Student: The target is a two-component response regulator protein from Liberibacter: MPRLLLIDPSNIIRKVGRKLFSDFGFIAFDFSNLYDARKFFIEEPLPDYIIIDESIEGVLEFIADVRKMPLGANVFIYYLLVEVDFEKMIAGAKAGANSFLLKPFNRETLKFAMKTIPQMQQL

The starting binder is this nanobody: QVQLVETGGGLVQPGGSLRLSCAASGFTFRNSHMGWARQVPGKGLEWVSYIAKSGKGFYQSSVKGRFTISRDNAKSTVYLQMNSLKPEDTAVYYCARVVVANELGVLEPVMDYWGQGTQVTVSS

This is the structural model for those sequences.
């Protein structure tokens, strides 16, 4: 079963996410902050997927830290935005994010995103 | 019709400088993100720098600190100031317009138009 970690300060986003990811067959974990997410990695293997909100303080450093971990290159990271923002997308990509999603996301967004080949690795 | 015309390439010695210009027409320049890509001999096309419509620049690691991207919205022109040039910077440099594609809430930056390119050669 693929493992997915959602990190978003919004309780509503986390509640919706838990249901959607369960319906898609993920073993989902969620946190509202990076402190709890980092504690999780001390005792648990890295997830297959991370979905993380761009507004979280220290998010870019967190993504870069994941990429430095053993097997961290294999984690597929979705960067969440509330609006189309080119500058935030490029900053996320440079830190190591693979794909970008608008909030709120729904079932159709996730179905499409899970089939998408990462475009940020190509020019 | 969108047109992008690069100028300012040439032959320069290692350590030298060049300034590339890209004259844009056929779209609302001030609302668009822009970028530079390069075709290095024997390699594929690679991005060099992006500039957001706000004027904020972004650089690949190999050129950061040596290259500066800028824009002049009044002249609809993008610039790439290239300092401390190295032989590995030898390439055809292309100016491109960058848009963000949005498909079902999945976002992706794409270069949808680019010019003919300008040759930069760094050699002794």
């Amino acid at each position: 079963m693929p493992r997915l970690l959602l990190i978003d300060p919004s309780n509503i986003i986390r509640k919706v996410g838990r249901k959607l990811f369960s319906d898609f067959g993920f073993i989902a974990f969620d946190f509202s902050n990076l402190y709890d997410a980092r504690k999780f990695f001390i005792e648990e293997p890295l997830p297959d997927y991370i979905i993380i909100d761009e507004s979280i303080e220290g998010v870019l450093e967190f993504i870069a830290d994941v990429r430095k971990m053993p097997l961290g290159a294999n984690v597929f990271i979705y960067y969440l935005l509330v609006e189309v923002d080119f500058e935030k997308m490029i900053a996320g990509a440079k830190a190591g994010a693979n794909s970008f999603l608008l909030k709120p996301f729904n079932r159709e967004t996730l179905k499409f995103a899970m089939k998408t080949i990462p475009q940020m690795q190509q020019l | 019709q969108v047109q992008l015309v690069e100028t300012g390439g040439g032959l320069v010695q290692p350590g030298g400088s060049l300034r590339l210009s890209c004259a844009a027409s056929g779209f609302t320049f001030r609302n668009s993100h822009m970028g530079w890509a390069r075709q290095v001999p024997g390699k594929g096309l690679e991005w060099v720098s992006y500039i957001a419509k706000s004027g904020k620049g972004f650089y690949q690691s190999s050129v950061k600190g040596r290259f500066t991207i800028s824009r002049d919205n009044a002249k609809s022109t993008v610039y790439l100031q290239m300092n401390s040039l190295k032989p590995e910077d030898t390439a055809v440099y292309y100016c491109a317009r960058v848009v963000v594609a949005n498909e079902l809430g999945v976002l992706e930056p794409v270069m949808d138009y680019w010019g003919q390119g300008t040759q930069v050669t760094v050699s002794s």

Tutor: All the structures and effects we discuss are computed predictions, plausible but unconfirmed by measurement.

Student: Numbering sequentially along each chain, the first step is K53→Y in the binder's CDR2. What happens?

Tutor: It is predicted to be neutral. Neither lysine nor tyrosine makes a lasting contact with the target, so the new ring seems to have nothing to work with. Elsewhere, binder W47 loses its contact with target L123. The starting design remains the template, the best design so far, on which each substitution is made.

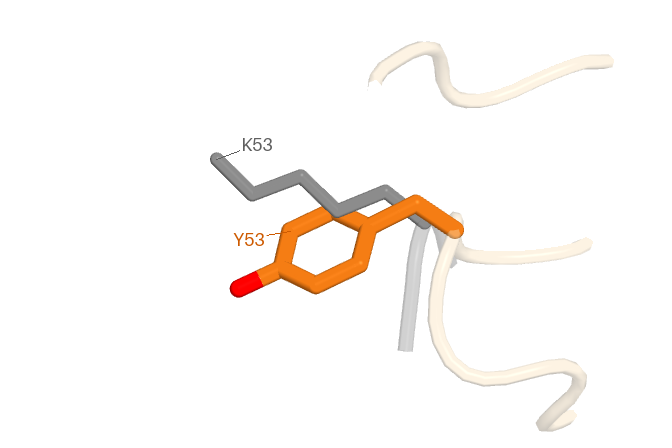
K53→Y, with the old side chain in gray and the new in orange; target residues, blue in close-ups, are too distant to appear here. Here and below, any dashes link polar atoms that lie close in one sampled model; the discussion ignores those that don't recur across predictions.

Student: What about E108→Q in CDR3?

Tutor: Predicted binding is about the same. Either side chain only grazes target M89, and trading the negative charge for an amide appears to matter little. The template stays.

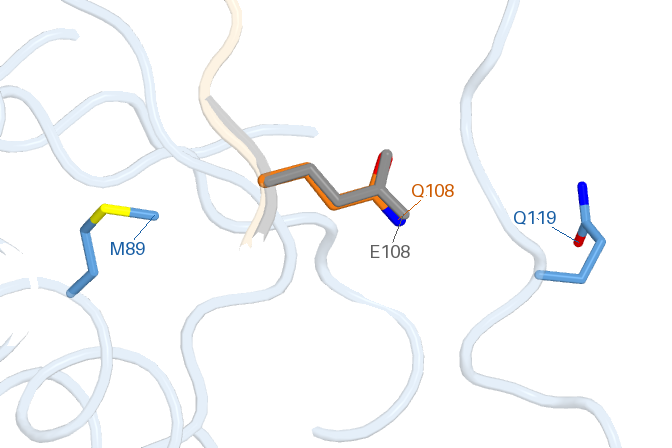
Binder E108→Q beside target M89 and Q119.

Student: And E103→T, in the same loop?

Tutor: That is favored by the calculation. Glutamate rests against target F112, and so does threonine. A short, uncharged side chain with a methyl group is probably a better neighbor for an aromatic ring than a carboxylate, which prefers water. Binder W47 again parts from target L123. E103→T is carried forward in the template.

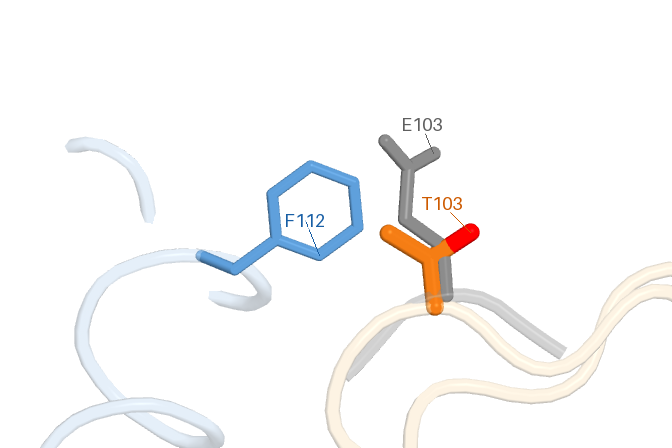
E103→T next to target F112.

Student: How does Y50→S in CDR2 fare?

Tutor: The calculation finds little difference. Tyrosine lies against target F86, and serine keeps that contact despite being much smaller. The ring therefore seems dispensable in this template, but removing it gains nothing, so Y50 stays.

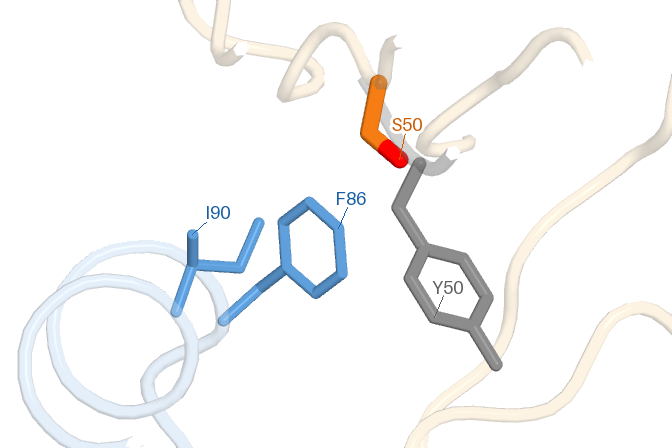
Y50→S with target F86 and I90.

Student: Back in CDR3, what does T103→Y do?

Tutor: It is predicted to be neutral. Tyrosine meets target F112 just as threonine does. Pairing aromatic rings might sound attractive, but the larger side chain finds no additional partner, and the template keeps threonine.

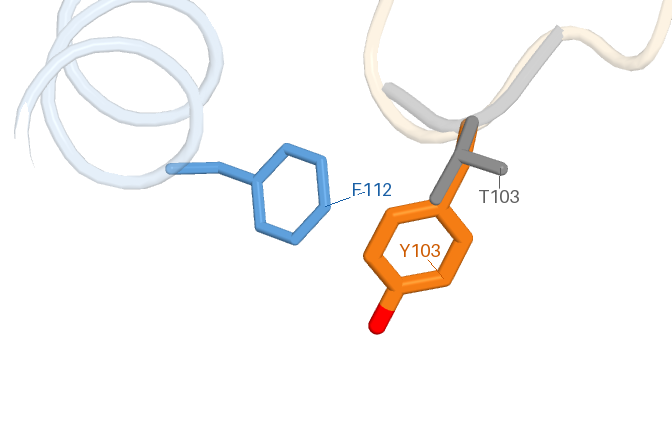
T103→Y alongside target F112.

Student: Next is V100→L, also in CDR3.

Tutor: Predicted binding is weaker. Valine sits in a hydrophobic patch formed by target V84, F86 and M89. Leucine touches these too and reaches target D85, but binder L107 loses its contact with target M89, and binder K64 comes near the similarly charged target K94. The longer side chain may disturb a close fit shared with its neighbors. Valine stays.

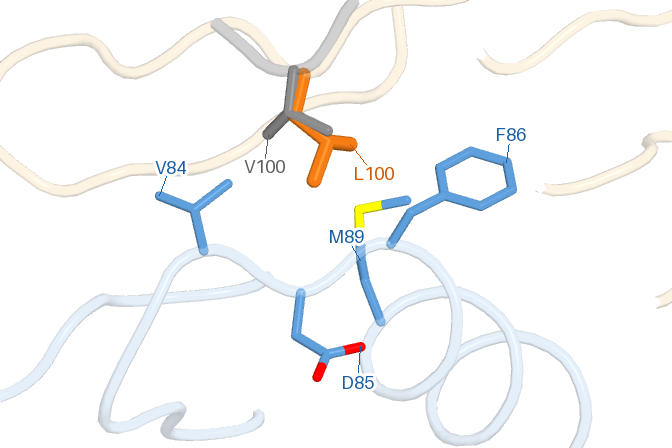
V100→L among target V84, D85, F86 and M89.

Student: What comes of H33→I in CDR1?

Tutor: This variant is predicted to bind worse. Isoleucine keeps histidine's contact with target F86, but the surroundings shift: binder V98 loses that ring, binder F58 picks it up, and binder K64 again approaches target K94. Histidine's compact, flat shape may suit the arrangement around F86 better than a branched chain. The template is unchanged.

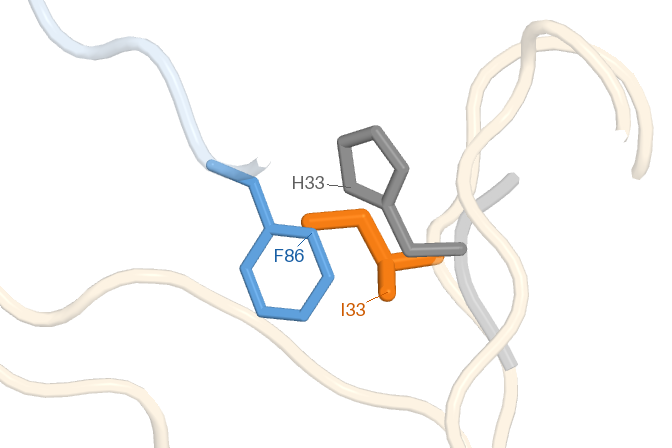
H33→I beside target F86.

Student: And V98→W in CDR3?

Tutor: It is strongly disfavored by the calculation. Both valine and tryptophan lie against target F86, so the contacts alone don't explain the drop. One possibility is that the bulky indole fits poorly where several binder side chains already gather around the same ring. V98 is retained.

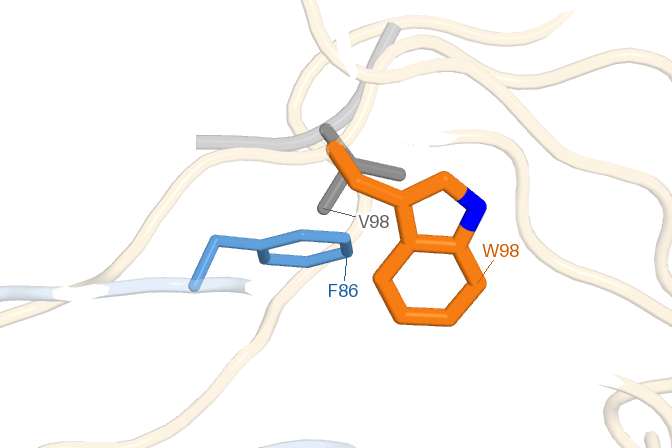
V98→W with target F86.

Student: What does V100→E give?

Tutor: Predicted binding is far weaker. The variant has no reliable modelled placement on the target, so its contacts can't be described. Valine's partners, target V84, F86 and M89, are all nonpolar. Glutamate would presumably have to shed water there with no opposite charge to compensate. The substitution is dropped.

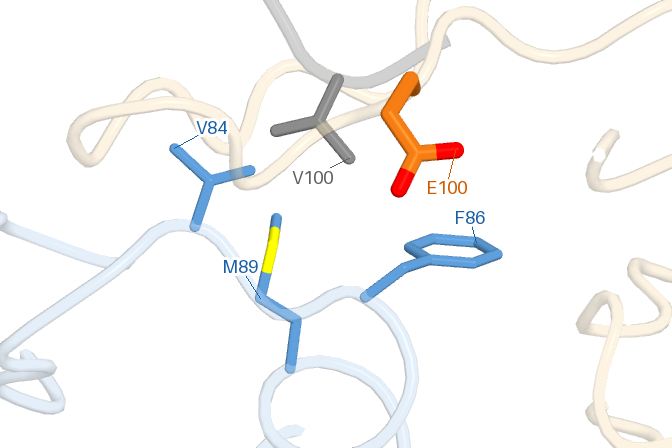
V100→E laid onto the template's pose, with target V84, F86 and M89.

Student: And the opposite charge, V100→K?

Tutor: That too is predicted to be highly deleterious, and again no trustworthy binding arrangement emerges. Since both charges fare badly, the likely problem is burying any charge against target V84, F86 and M89. Together with leucine's result, this suggests a site for a small hydrophobic residue, and the template keeps valine.

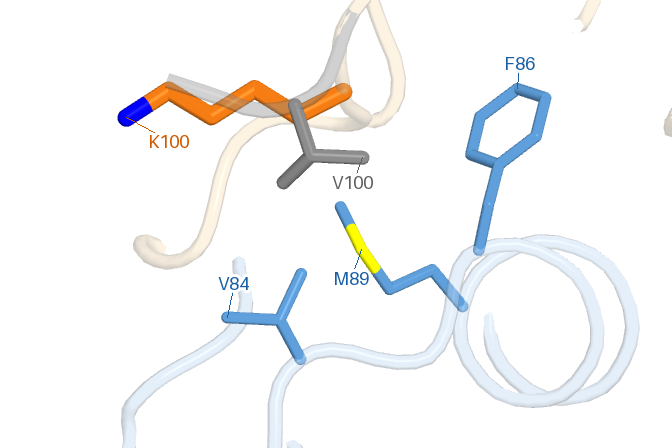
V100→K superimposed on the template's pose, with target V84, F86 and M89.

Student: How about H33→F in CDR1?

Tutor: The variant is predicted to bind much worse. Phenylalanine still touches target F86 and now also reaches target E87, putting a nonpolar ring against an acidic residue. As isoleucine is also disfavored, histidine probably offers a combination of size and polarity that neither hydrophobic replacement supplies. H33 stays.

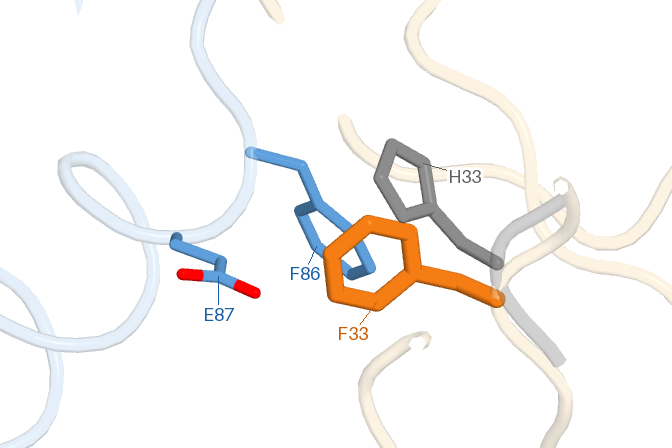
H33→F near target F86 and E87.

Student: The next step is S54→V in CDR2.

Tutor: It is predicted to be deleterious. Serine forms a hydrogen bond with target E87, whereas valine has no hydroxyl and only brushes that residue. Losing a polar partner for the carboxylate is the likeliest cause, although binder K64 also draws near target K94. Serine is kept.

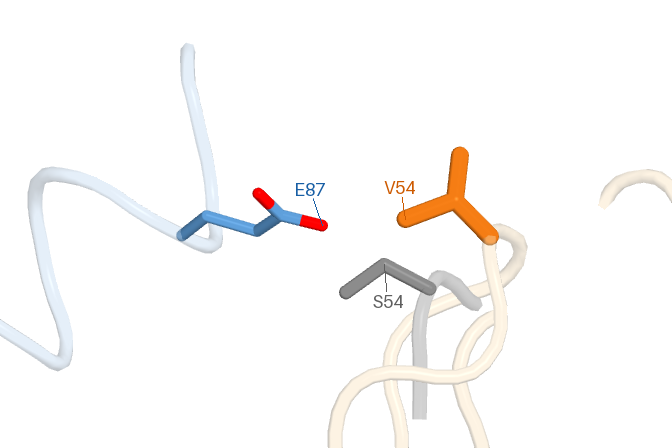
S54→V beside target E87.

Student: What happens with G105→L in CDR3?

Tutor: The calculation disfavors it. Glycine's backbone is hydrogen bonded to the backbone of target L102. Leucine preserves that bond and adds packing against the same residue, while binder K64 nears target K94. The local contacts don't account for the loss. Perhaps the loop needs a backbone shape or a close approach that is easiest for glycine, which remains in the template.

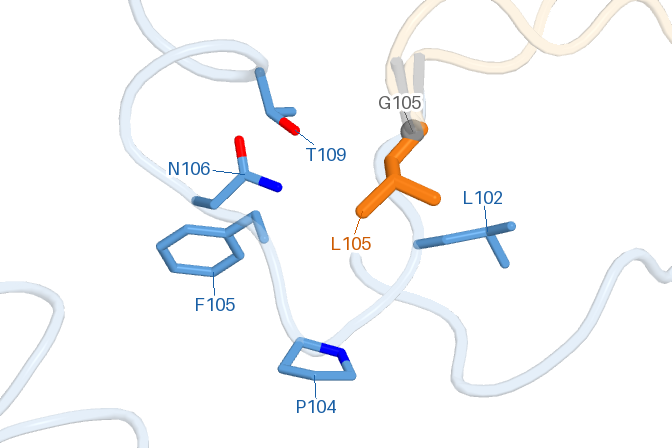
G105→L with target L102, P104, F105, N106 and T109.

Student: And L107→K, a little further along?

Tutor: Predicted binding is much weaker. Leucine nestles among target V84, M89, F100 and L102, and its backbone is hydrogen bonded to that of target F100. With lysine, the binder can't be placed with confidence. Leucine probably acts as a hydrophobic anchor, a role that a chain ending in a charge fills poorly. The template keeps it.

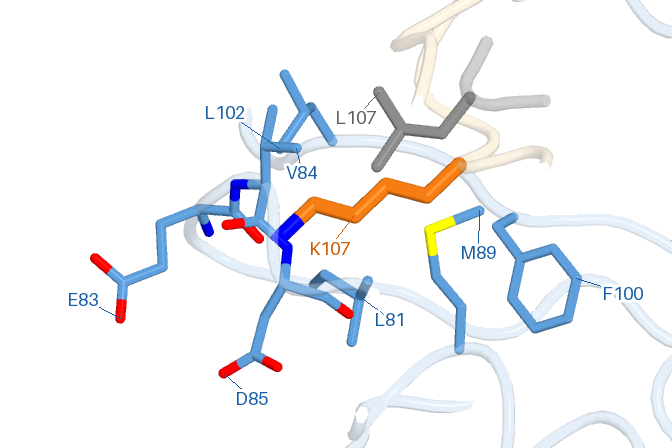
L107→K laid onto the template's pose, with target L81, E83, V84, D85, M89, F100 and L102.

Student: What about the binder's P109→T, also in CDR3?

Tutor: Predicted binding is essentially unchanged. Threonine takes over proline's contact with target F86, so the rigid ring seems unnecessary, though proline stays. Binder K64 approaches target K94 here as well, with no evident penalty. That cautions against blaming this pair of positive charges for the earlier losses.

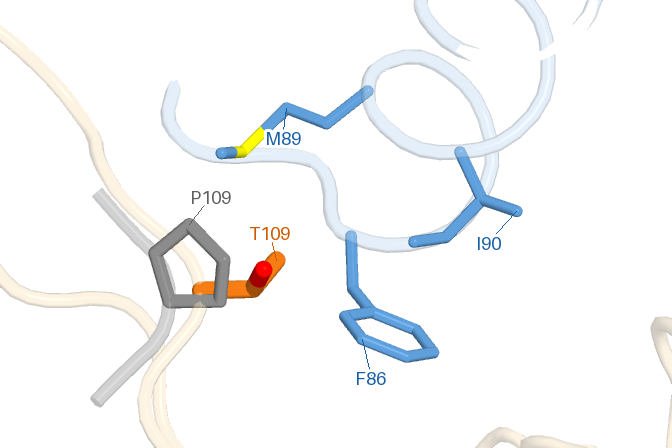
Binder P109→T with target F86, M89 and I90.

Student: What does G57→T do in CDR2?

Tutor: It is predicted to be beneficial. Glycine and threonine both make a backbone hydrogen bond to target K94, and the new side chain adds no contact of its own. Nearby, binder S54 gains packing against target E87. Threonine is less flexible than glycine and may steady the loop, although the contacts don't establish that. G57→T joins E103→T in the template.

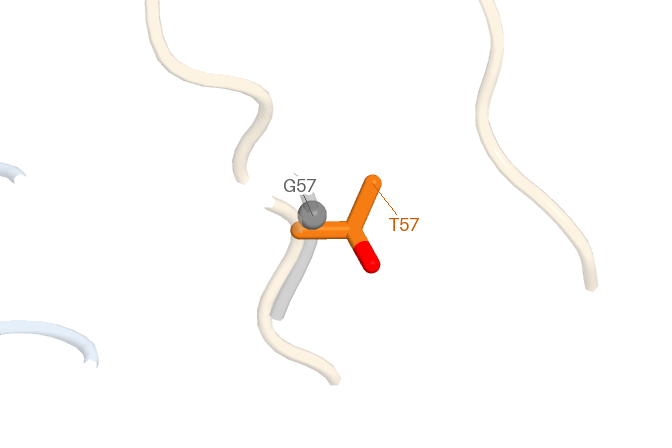
G57→T, with no target residue near enough to be drawn.

Student: How does T103→Y fare on this template?

Tutor: Here it is predicted to bind worse. Both residues still touch target F112, but distant contacts shift. Binder T57 loses its backbone hydrogen bond to target K94, and binder S54 and F58 lose packing against target E87 and A93, respectively. Meanwhile binder Y50, F58 and P109 gain contacts with target I90, E87 and M89, in that order.

Since the same substitution is neutral on the earlier template, tyrosine seems acceptable locally but may unsettle the CDR2 arrangement that comes with T57. The template keeps T103.

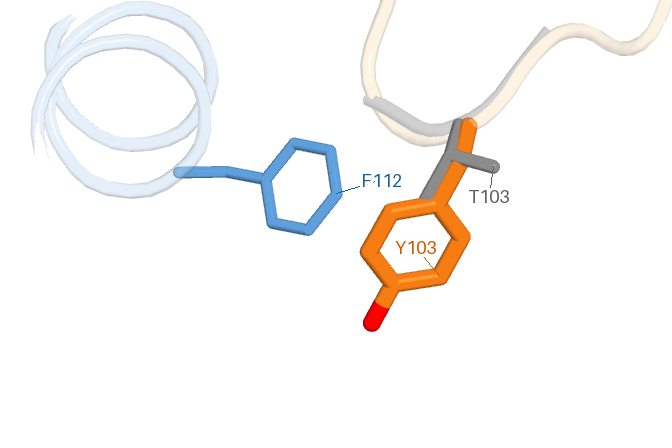
T103→Y in the template carrying T57, beside target F112.

Student: And F58→L in CDR2?

Tutor: Predicted binding is stronger. Phenylalanine rests on I90, A93 and K94 of a target helix, and leucine keeps those partners while adding target M120. Binder W47 also comes against target Q119, and binder Y50 and E108 form hydrogen bonds to the backbone of Q119. The smaller, still hydrophobic side chain may let this target loop settle closer to the binder. F58→L enters the template.

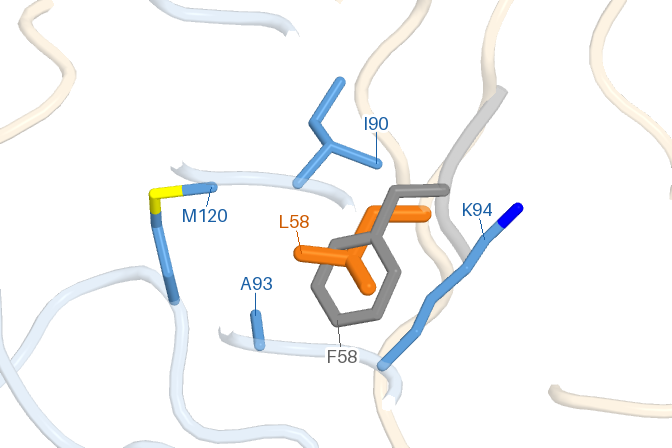
F58→L with target I90, A93, K94 and M120.

Student: Which design comes out best overall?

Tutor: The one carrying G57→T + F58→L + E103→T, which is predicted to bind far better than the starting design and has a confidently modelled interface. Its sequence is: QVQLVETGGGLVQPGGSLRLSCAASGFTFRNSHMGWARQVPGKGLEWVSYIAKSGKTLYQSSVKGRFTISRDNAKSTVYLQMNSLKPEDTAVYYCARVVVANTLGVLEPVMDYWGQGTQVTVSS

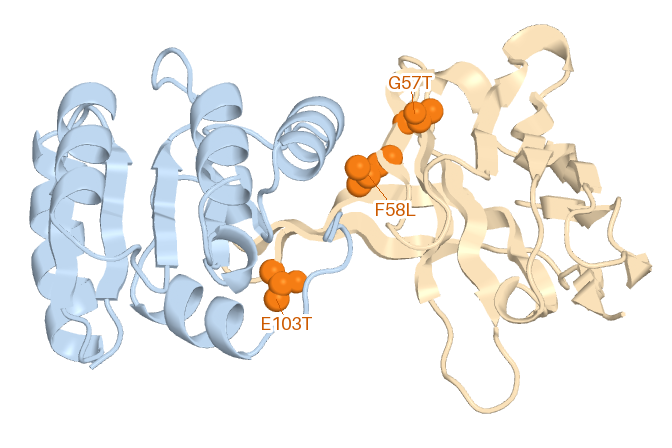
The whole final complex, with the target in pale blue, the binder in pale orange and the side chains from G57→T + F58→L + E103→T as orange spheres.

Student: So what does this target want from a binder?

Tutor: The predictions favor closely fitted hydrophobic side chains over target V84, F86 and M89. In the binder, that means small valines at 98 and 100, leucine at 107, and histidine at 33 beside target F86. CDR3 also pairs its backbone with target L102 and F100 through G105 and L107, while binder T103, L104 and V106 cover target F112. A small, uncharged residue is the most dependable choice at binder position 103.

In CDR2, the predictions favor a hydrogen bond donor at 54 for target E87, threonine over glycine at 57, and leucine over phenylalanine at 58, where the binder meets both the target helix and the loop bearing M120.

They most strongly disfavor charge at binder positions 100 and 107 and larger aromatic rings at 33 and 98. Leucine at 100 or 105, isoleucine at 33 and valine at 54 are also best avoided. Touching more of the target does not by itself improve predicted binding: a side chain apparently has to fit its binder neighbors as well.